# Designing a minibinder against a Nocardia DUF3806 protein

The binder covered a largely acidic surface of helices, loops and a short strand on its target, a DUF3806 domain-containing protein from Nocardia. All structures and effects on binding described here were computed, so they are plausible estimates rather than measurements.

Target sequence: MSDDQMGFDIDVEQTAWGKWVDPDRQAAQARKFMDYAGIDRIPSKVWEKDSAEVKRLNRIVEGLFPDIDTAVANLAMTDAFVCFAGECFVEFTGGRWVDAEWADLELSPWNFSPAVACDTFDEDEIVVWQVVKDMIESPARSDYDGMFSHFVRVLREYAEDHAEKRREDSEESDNRDRLKF

Starting binder: MSEIDERLEEALERLRKARAMGMLDYMSDDEFYEAVSEVADLAIKTGSPELKKSAARLLAKIIKYRAEFHPSPSTPRLVAILARLLAAVRSS

In silico complex, binder last:
Amino acid sequence: MSDDQMGFDIDVEQTAWGKWVDPDRQAAQARKFMDYAGIDRIPSKVWEKDSAEVKRLNRIVEGLFPDIDTAVANLAMTDAFVCFAGECFVEFTGGRWVDAEWADLELSPWNFSPAVACDTFDEDEIVVWQVVKDMIESPARSDYDGMFSHFVRVLREYAEDHAEKRREDSEESDNRDRLKF
Amino acid sequence: MSEIDERLEEALERLRKARAMGMLDYMSDDEFYEAVSEVADLAIKTGSPELKKSAARLLAKIIKYRAEFHPSPSTPRLVAILARLLAAVRSS
């Protein structure tokens, strides 16, 4: 720590958020869920709809998190799943972890709002705990197809938005280069 | 930035945050219709092609979501609003 005259330089890495979002911690927590669930690695593409792997993961996730109260009571595994889910968004949307300070803290079991700032058209900040709550509540919806299936559907929507944005940016760059002549 | 553009960006941001907080599942049909109509009306008026496109993209996503997960008698009206905005995007 420097001895500057203010003495109030706060190392973000030492805050509760900074410690929580540390890349080694995130990888370890995601690995904790993946080991529990028998997932070798986050795939290079979002899981196929109705694949055997998704159906298998539906049963695992439904057993872990039958309701929100159970998820909050099992915060160790909920934290691991949140980190896994966020790493999926990072992987498939070109995103990065942020603390969504605009989000209501009453909706978070942490003192911050873990989110992924995505490379999407709307620059979406995905509040990961909200995605997990929506997944847990999905059995009450008329179109229920499994908790992990619900998560995959959400993840795919943002991944496709990201892919479309990348394609559009590439086409605009190519067109701009042609117009220079 | 014009007054229309400032209001449009504020309305878009409110919808983005509502979507991020799962509110698209809990809004009444009237609340949703009013929010969509506000954005569409401002987006038709803006002179910014980029803001028109941003509004059209967002509205297409949330109307599709709402129609899929919360079908209602208001869905044709929402689709009509989107069609009107898309026509304005093509004209700009």

Each step made replacements in the running best, initially the starting design. The binder had 92 residues, and all residues numbered 100 or higher belong to the target.

## Step 1: K17I+G22Y

Binder K17, in helix 1, rested against target W102, while loop residue G22 grazed Q130 and D134. Compared with the running best, the variant showed a large loss of predicted affinity. No reliable pose emerged. Tyrosine may have crowded the site, but its effect could not be separated from K17I.

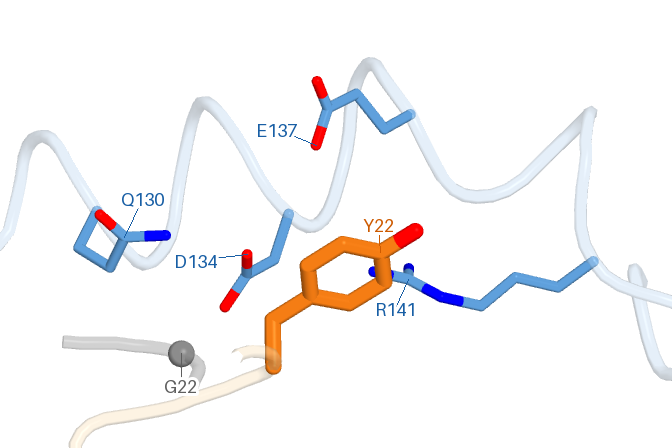
G22Y laid onto the earlier pose near Q130, D134, E137 and R141, with the old side chain gray, the new one orange and target residues blue. In every panel, a dashed line is a polar contact in that particular model; some don't hold up in repeat predictions, and the text doesn't count them.

## Step 2: A20G+G22L

A20, in helix 1, lay against target W102, and G22 skimmed Q130 and D134. In this variant, modelled binding was much stronger, and it became the running best. The pose shifted: G20 formed a backbone hydrogen bond with strand residue V127, and L22 nestled against I126, V131 and D134. Glycine probably allowed a closer approach while leucine covered nonpolar surface, though neither was tested alone.

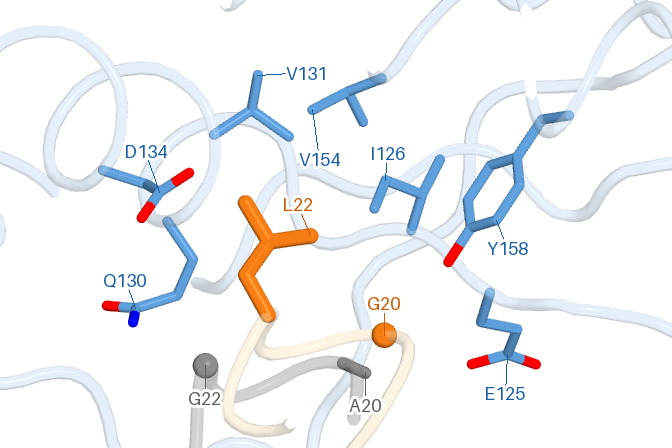
A20G+G22L with target I126, Q130, V131 and D134.

## Step 3: K17Y+M21Y

Both helix 1 residues touched target W102, and M21 also met A103, L105, V127 and Q130. As a result of these replacements, much predicted affinity was lost. Y17 only brushed W102. Y21 hydrogen-bonded to the D104 backbone, but G20 lost its bond to V127, suggesting that the rings held the helix away from the strand.

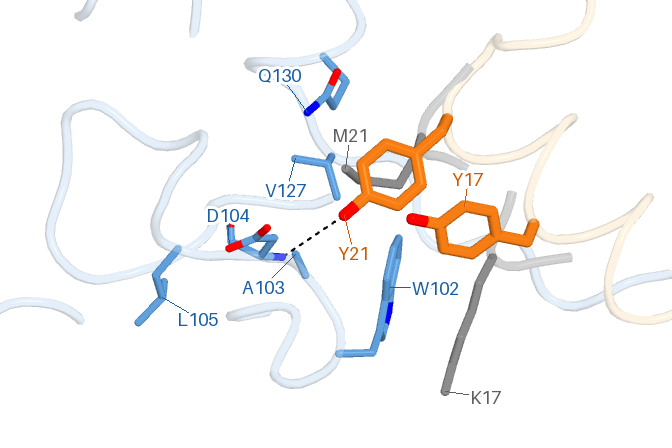
K17Y+M21Y with target W102, D104, V127 and Q130.

## Step 4: K17M+F69H

K17 contacted target W102, and F69, in helix 3, leaned on R141, D143 and R153. The pair greatly weakened predicted binding. M17 still touched W102, and H69 hydrogen-bonded to D143. The cost may have arisen elsewhere, as binder R19 lost its salt bridge to D161 and L22 left I126.

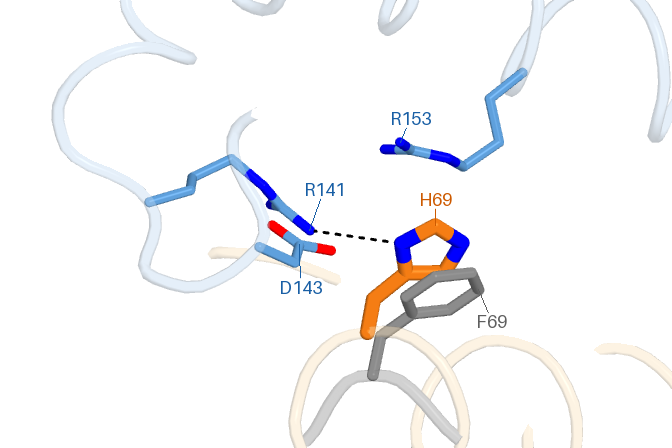
F69H with target R141, D143 and R153.

## Step 5: Y26H+R57W

Loop residue Y26 hydrogen-bonded to target D134 and touched P139; R57, in helix 3, met F121 and paired with E168. The net effect was to reduce predicted binding. H26 kept the hydrogen bond but left P139, while W57 touched F121 and E168 without a salt bridge. Binder K61 also lost its bridge to D122, so poorer charge pairing probably contributed.

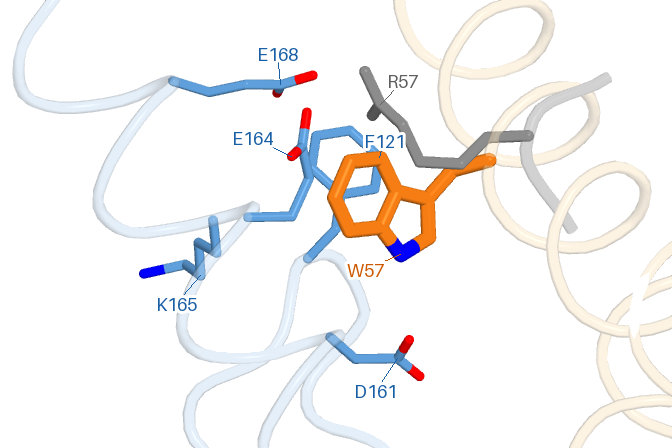
R57W with target F121, K165 and E168.

## Step 6: R19P+D25Y

R19, in helix 1, formed salt bridges with target D124, E157 and D161, and loop residue D25 paired with R141. Following these replacements, the binder was expected to bind far less tightly. Its placement was uncertain. Proline removed a positive charge from an acidic patch and may also have distorted the helix.

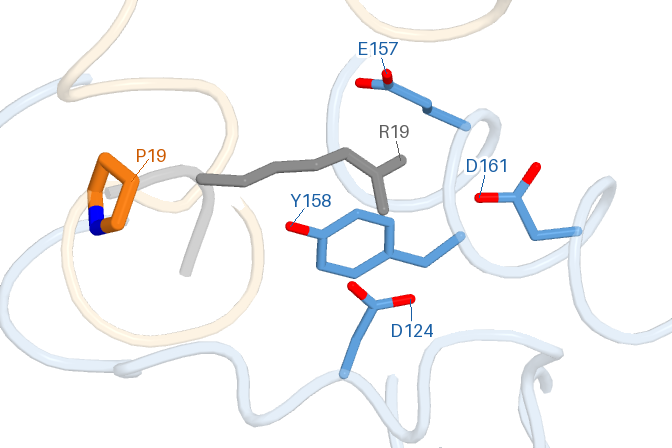
R19P laid onto the earlier pose near target D124, E157, Y158 and D161.

## Step 7: A35V+F69T

A35, in helix 2, had no lasting target contact, while F69 lay against R141, D143 and R153. The binder carrying this pair showed a gain in predicted affinity and became the running best. V35 stayed off the interface, and T69 only grazed the phenylalanine's former neighbors. These contacts did not explain the gain.

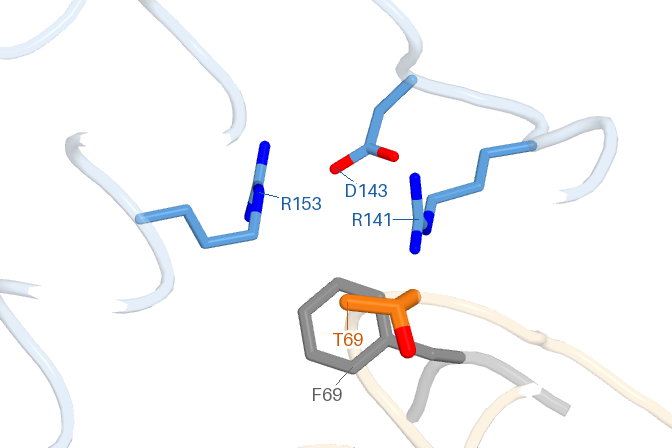
F69T with target R141, D143 and R153.

## Step 8: R16K+K61Y

R16, in helix 1, and K61, in helix 3, both formed salt bridges with target D122, and K61 also reached D161. In this variant, computed binding was far weaker than in the running best. No dependable pose was found. Because R16K preserved charge, the neutral tyrosine between acidic residues was the likelier cause.

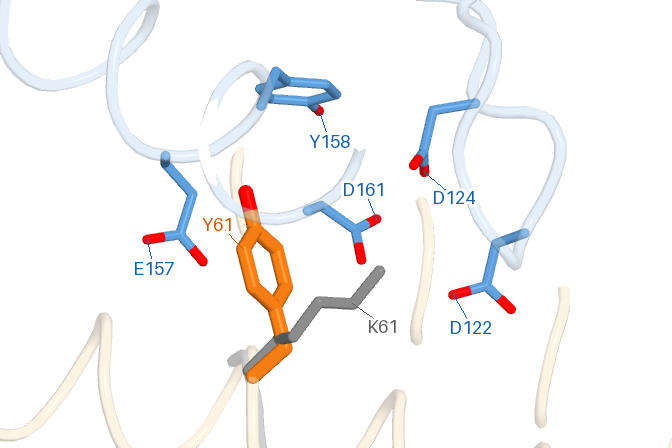
K61Y laid onto the earlier pose near target D122 and D161.

## Step 9: L58P+K61L

In helix 3, L58 touched target D122, and K61 paired with D122 and D161. As a result of the changes, predicted affinity fell sharply. The binder could not be placed reliably. Proline may have disrupted the helix, and leucine could not replace the salt bridges.

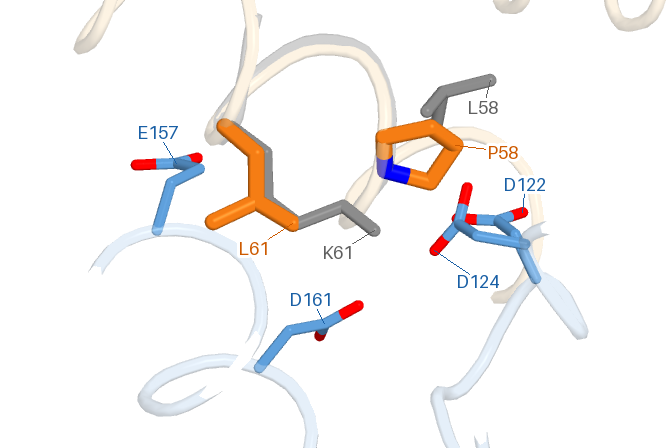
L58P+K61L laid onto the earlier pose near target D122 and D161.

## Step 10: Y26I+L58H

Y26 hydrogen-bonded to target D134 and rested on P139, while L58 met D122. The replacements severely weakened modelled binding. The pose was unresolved. Isoleucine's lack of a hydrogen-bonding side chain was one possible reason, and altered packing around H58 another.

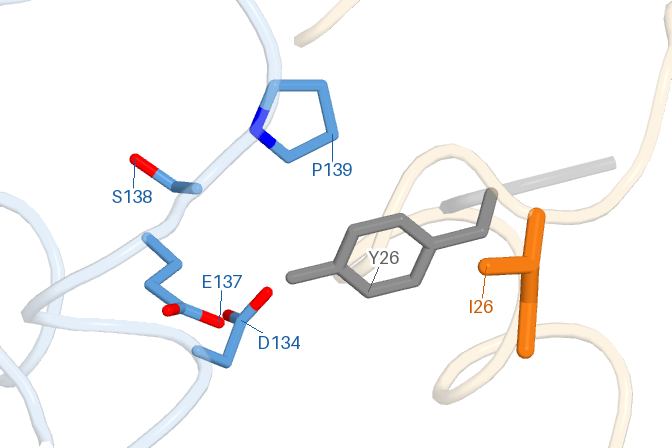
Y26I laid onto the earlier pose near target D134, E137 and P139.

## Step 11: R16K+M21Q

R16 paired with target D122, and M21 sat against W102, A103, V127 and Q130. This pair boosted predicted binding, giving a new running best. K16 kept the salt bridge. Q21 stayed against W102 and A103 and hydrogen-bonded to the D104 backbone, while its own backbone bonded to Q130. Glutamine plausibly added a polar contact without a ring's bulk, although R16K may have contributed.

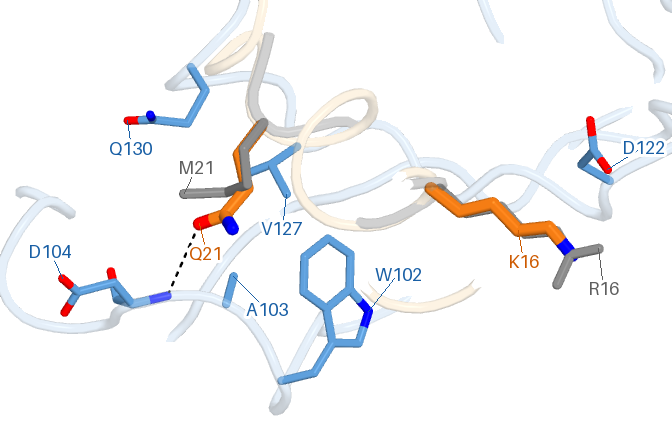
R16K+M21Q with target W102, D104, D122 and Q130.

## Step 12: K17A+K61Y

K17 lay along target W102, and K61 bridged D122 and D161. Following these changes, the binder was predicted to hold the target much less tightly. As in step 8, K61Y came with no trustworthy pose, again implicating the lost charge, though alanine also offered W102 less surface.

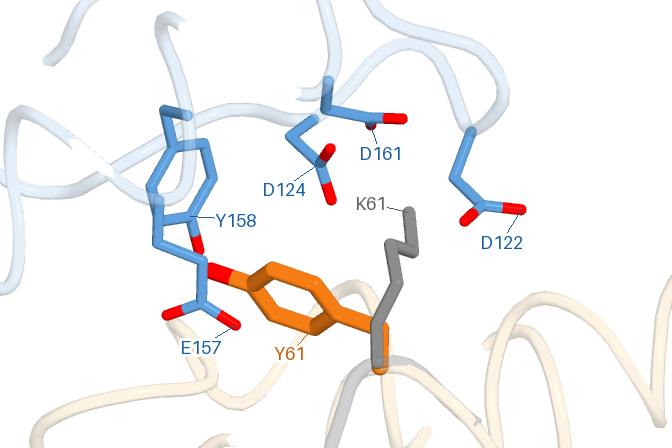
K61Y laid onto the earlier pose near target D122, D124 and D161.

## Step 13: K17D+Q21F

K17 and Q21 both touched target W102, and Q21 bonded to D104 and Q130. Against the running best, the variant showed a large drop in computed affinity. Its binding position remained unclear. Aspartate may have been repelled by the acidic surface, and phenylalanine could not supply glutamine's side-chain hydrogen bond.

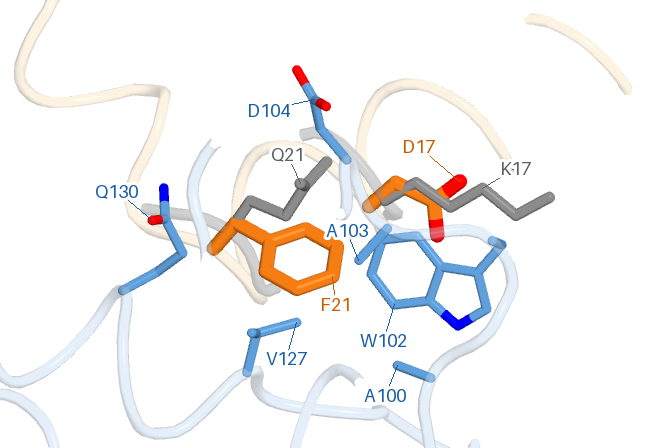
K17D+Q21F laid onto the earlier pose near target W102, D104 and Q130.

## Step 14: Q21F+D29E

Q21 hydrogen-bonded to target D104 and Q130, while D29, in helix 2, paired with R141. In this variant, the predicted association was much weaker. F21 touched W102, A103, V127 and Q130 without those hydrogen bonds, and E29 left R141 despite keeping its charge. Either loss could have mattered.

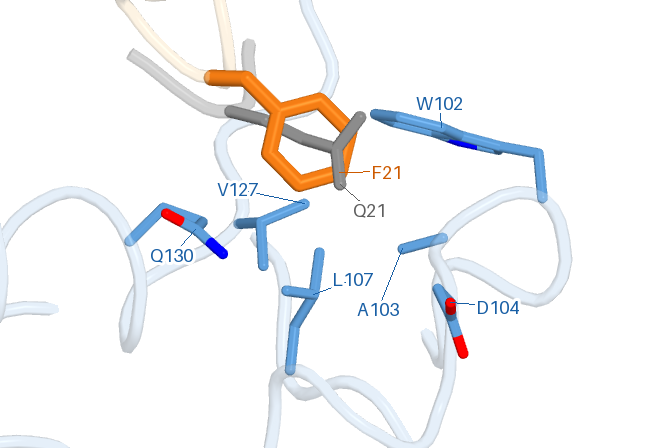
Q21F with target W102, A103, V127 and Q130.

## Step 15: K17L+R19M

K17 met target W102, while R19 paired with D124 and E157 and leaned on Y158. The replacements resulted in a steep loss of expected affinity. No convincing pose was obtained. Methionine suits helices, so this result, with step 6, pointed toward a need for arginine's charge, though K17L confounded the comparison.

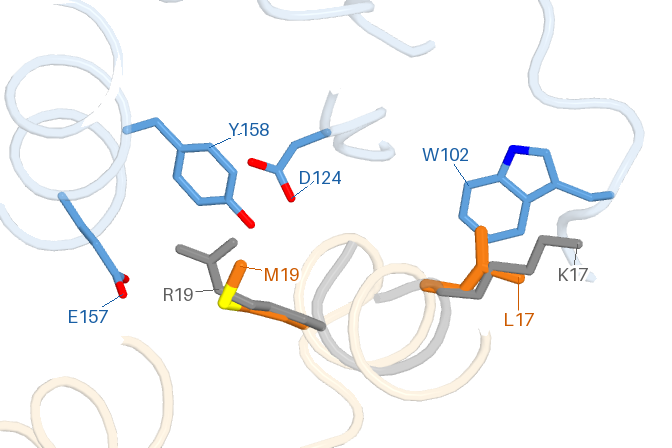
K17L+R19M laid onto the earlier pose near target W102, D124, E157 and Y158.

## Step 16: D29T+P71M

D29 paired with target R141, and loop residue P71 touched S142. The pair greatly weakened computed binding. The binder adopted a different pose, in which neither new residue kept regular target contact. The salt bridge and the rigid proline may have helped position it against this target loop.

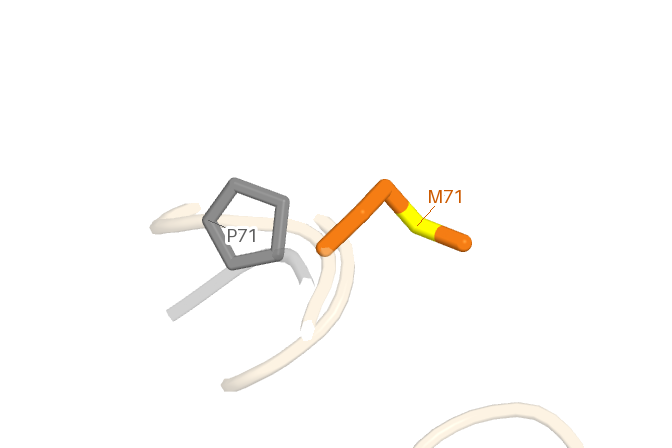
P71M with the old binder laid onto the new pose and no target residue close enough to draw.

## Step 17: Q21N+D29P

Q21 bonded to target D104 and Q130, and D29 to R141. Replacing them cut predicted binding sharply. N21 touched W102 and Q130 without hydrogen bonds, and P29 made no lasting contact. Asparagine was perhaps too short to reach D104, while proline removed the charge and may have strained helix 2.

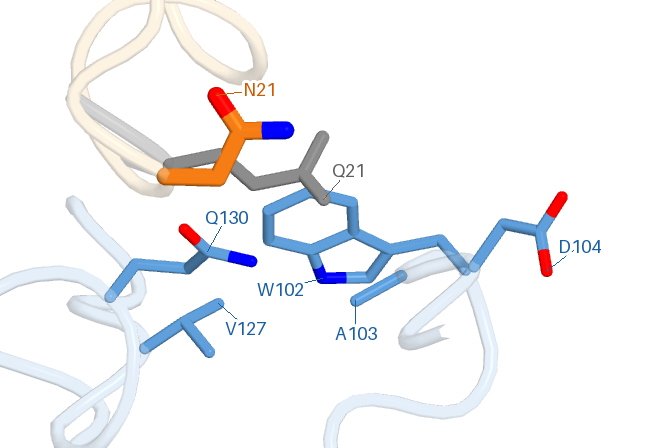
Q21N with target W102, D104 and Q130.

## Step 18: Q21M+Y26R

Q21 hydrogen-bonded to the target's D104 backbone, while Y26 now bonded to E137 and rested on P139. Following these replacements, the binder was expected to bind less tightly. M21 lay against W102, L105, V127 and Q130 but lacked the D104 bond. R26 formed salt bridges with D134 and E137 but left P139. The new charge pairs apparently did not offset the losses.

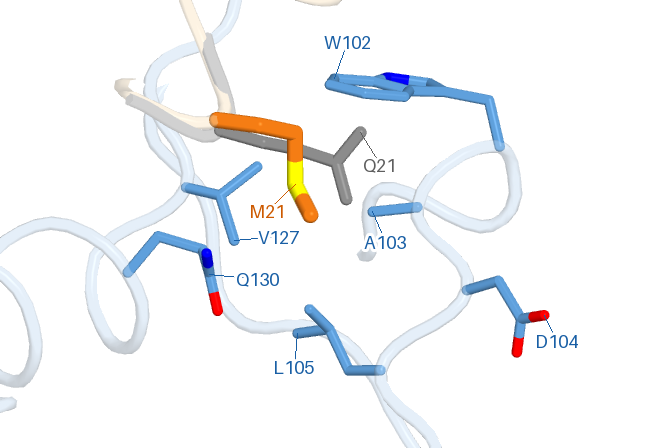
Q21M with target W102, D104, L105 and Q130.

## What the target wants from a binder

The overall best design came from step 11 and carried A20G+G22L, A35V+F69T and R16K+M21Q. It was predicted to bind far better than the start, with a confidently modelled interface.

Final binder: MSEIDERLEEALERLKKARGQLMLDYMSDDEFYEVVSEVADLAIKTGSPELKKSAARLLAKIIKYRAETHPSPSTPRLVAILARLLAAVRSS

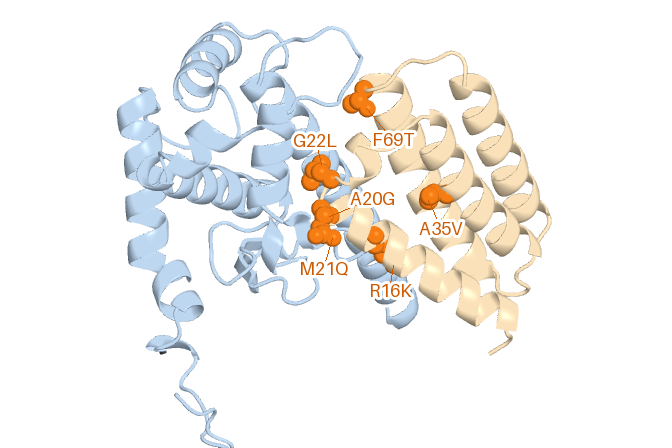
The final complex, with the target pale blue, the binder pale orange and side chains that differ from the start as orange spheres.

Because replacements came in pairs, preferences at single positions remain inferences. The predictions favored positive side chains at binder positions 16, 19, 57 and 61, facing target D122, D124, E157, D161 and E168. Near the target strand, they favored glycine at 20 for a backbone bond to V127, glutamine at 21 to reach D104, and leucine at 22 against I126 and V131. They also favored keeping K17 against W102, Y26 beside E137 and P139, and D29 paired with R141, while a small threonine sufficed at 69.

The predictions argued against removing the positive charges, putting aromatic rings at 21, or introducing proline into the helices.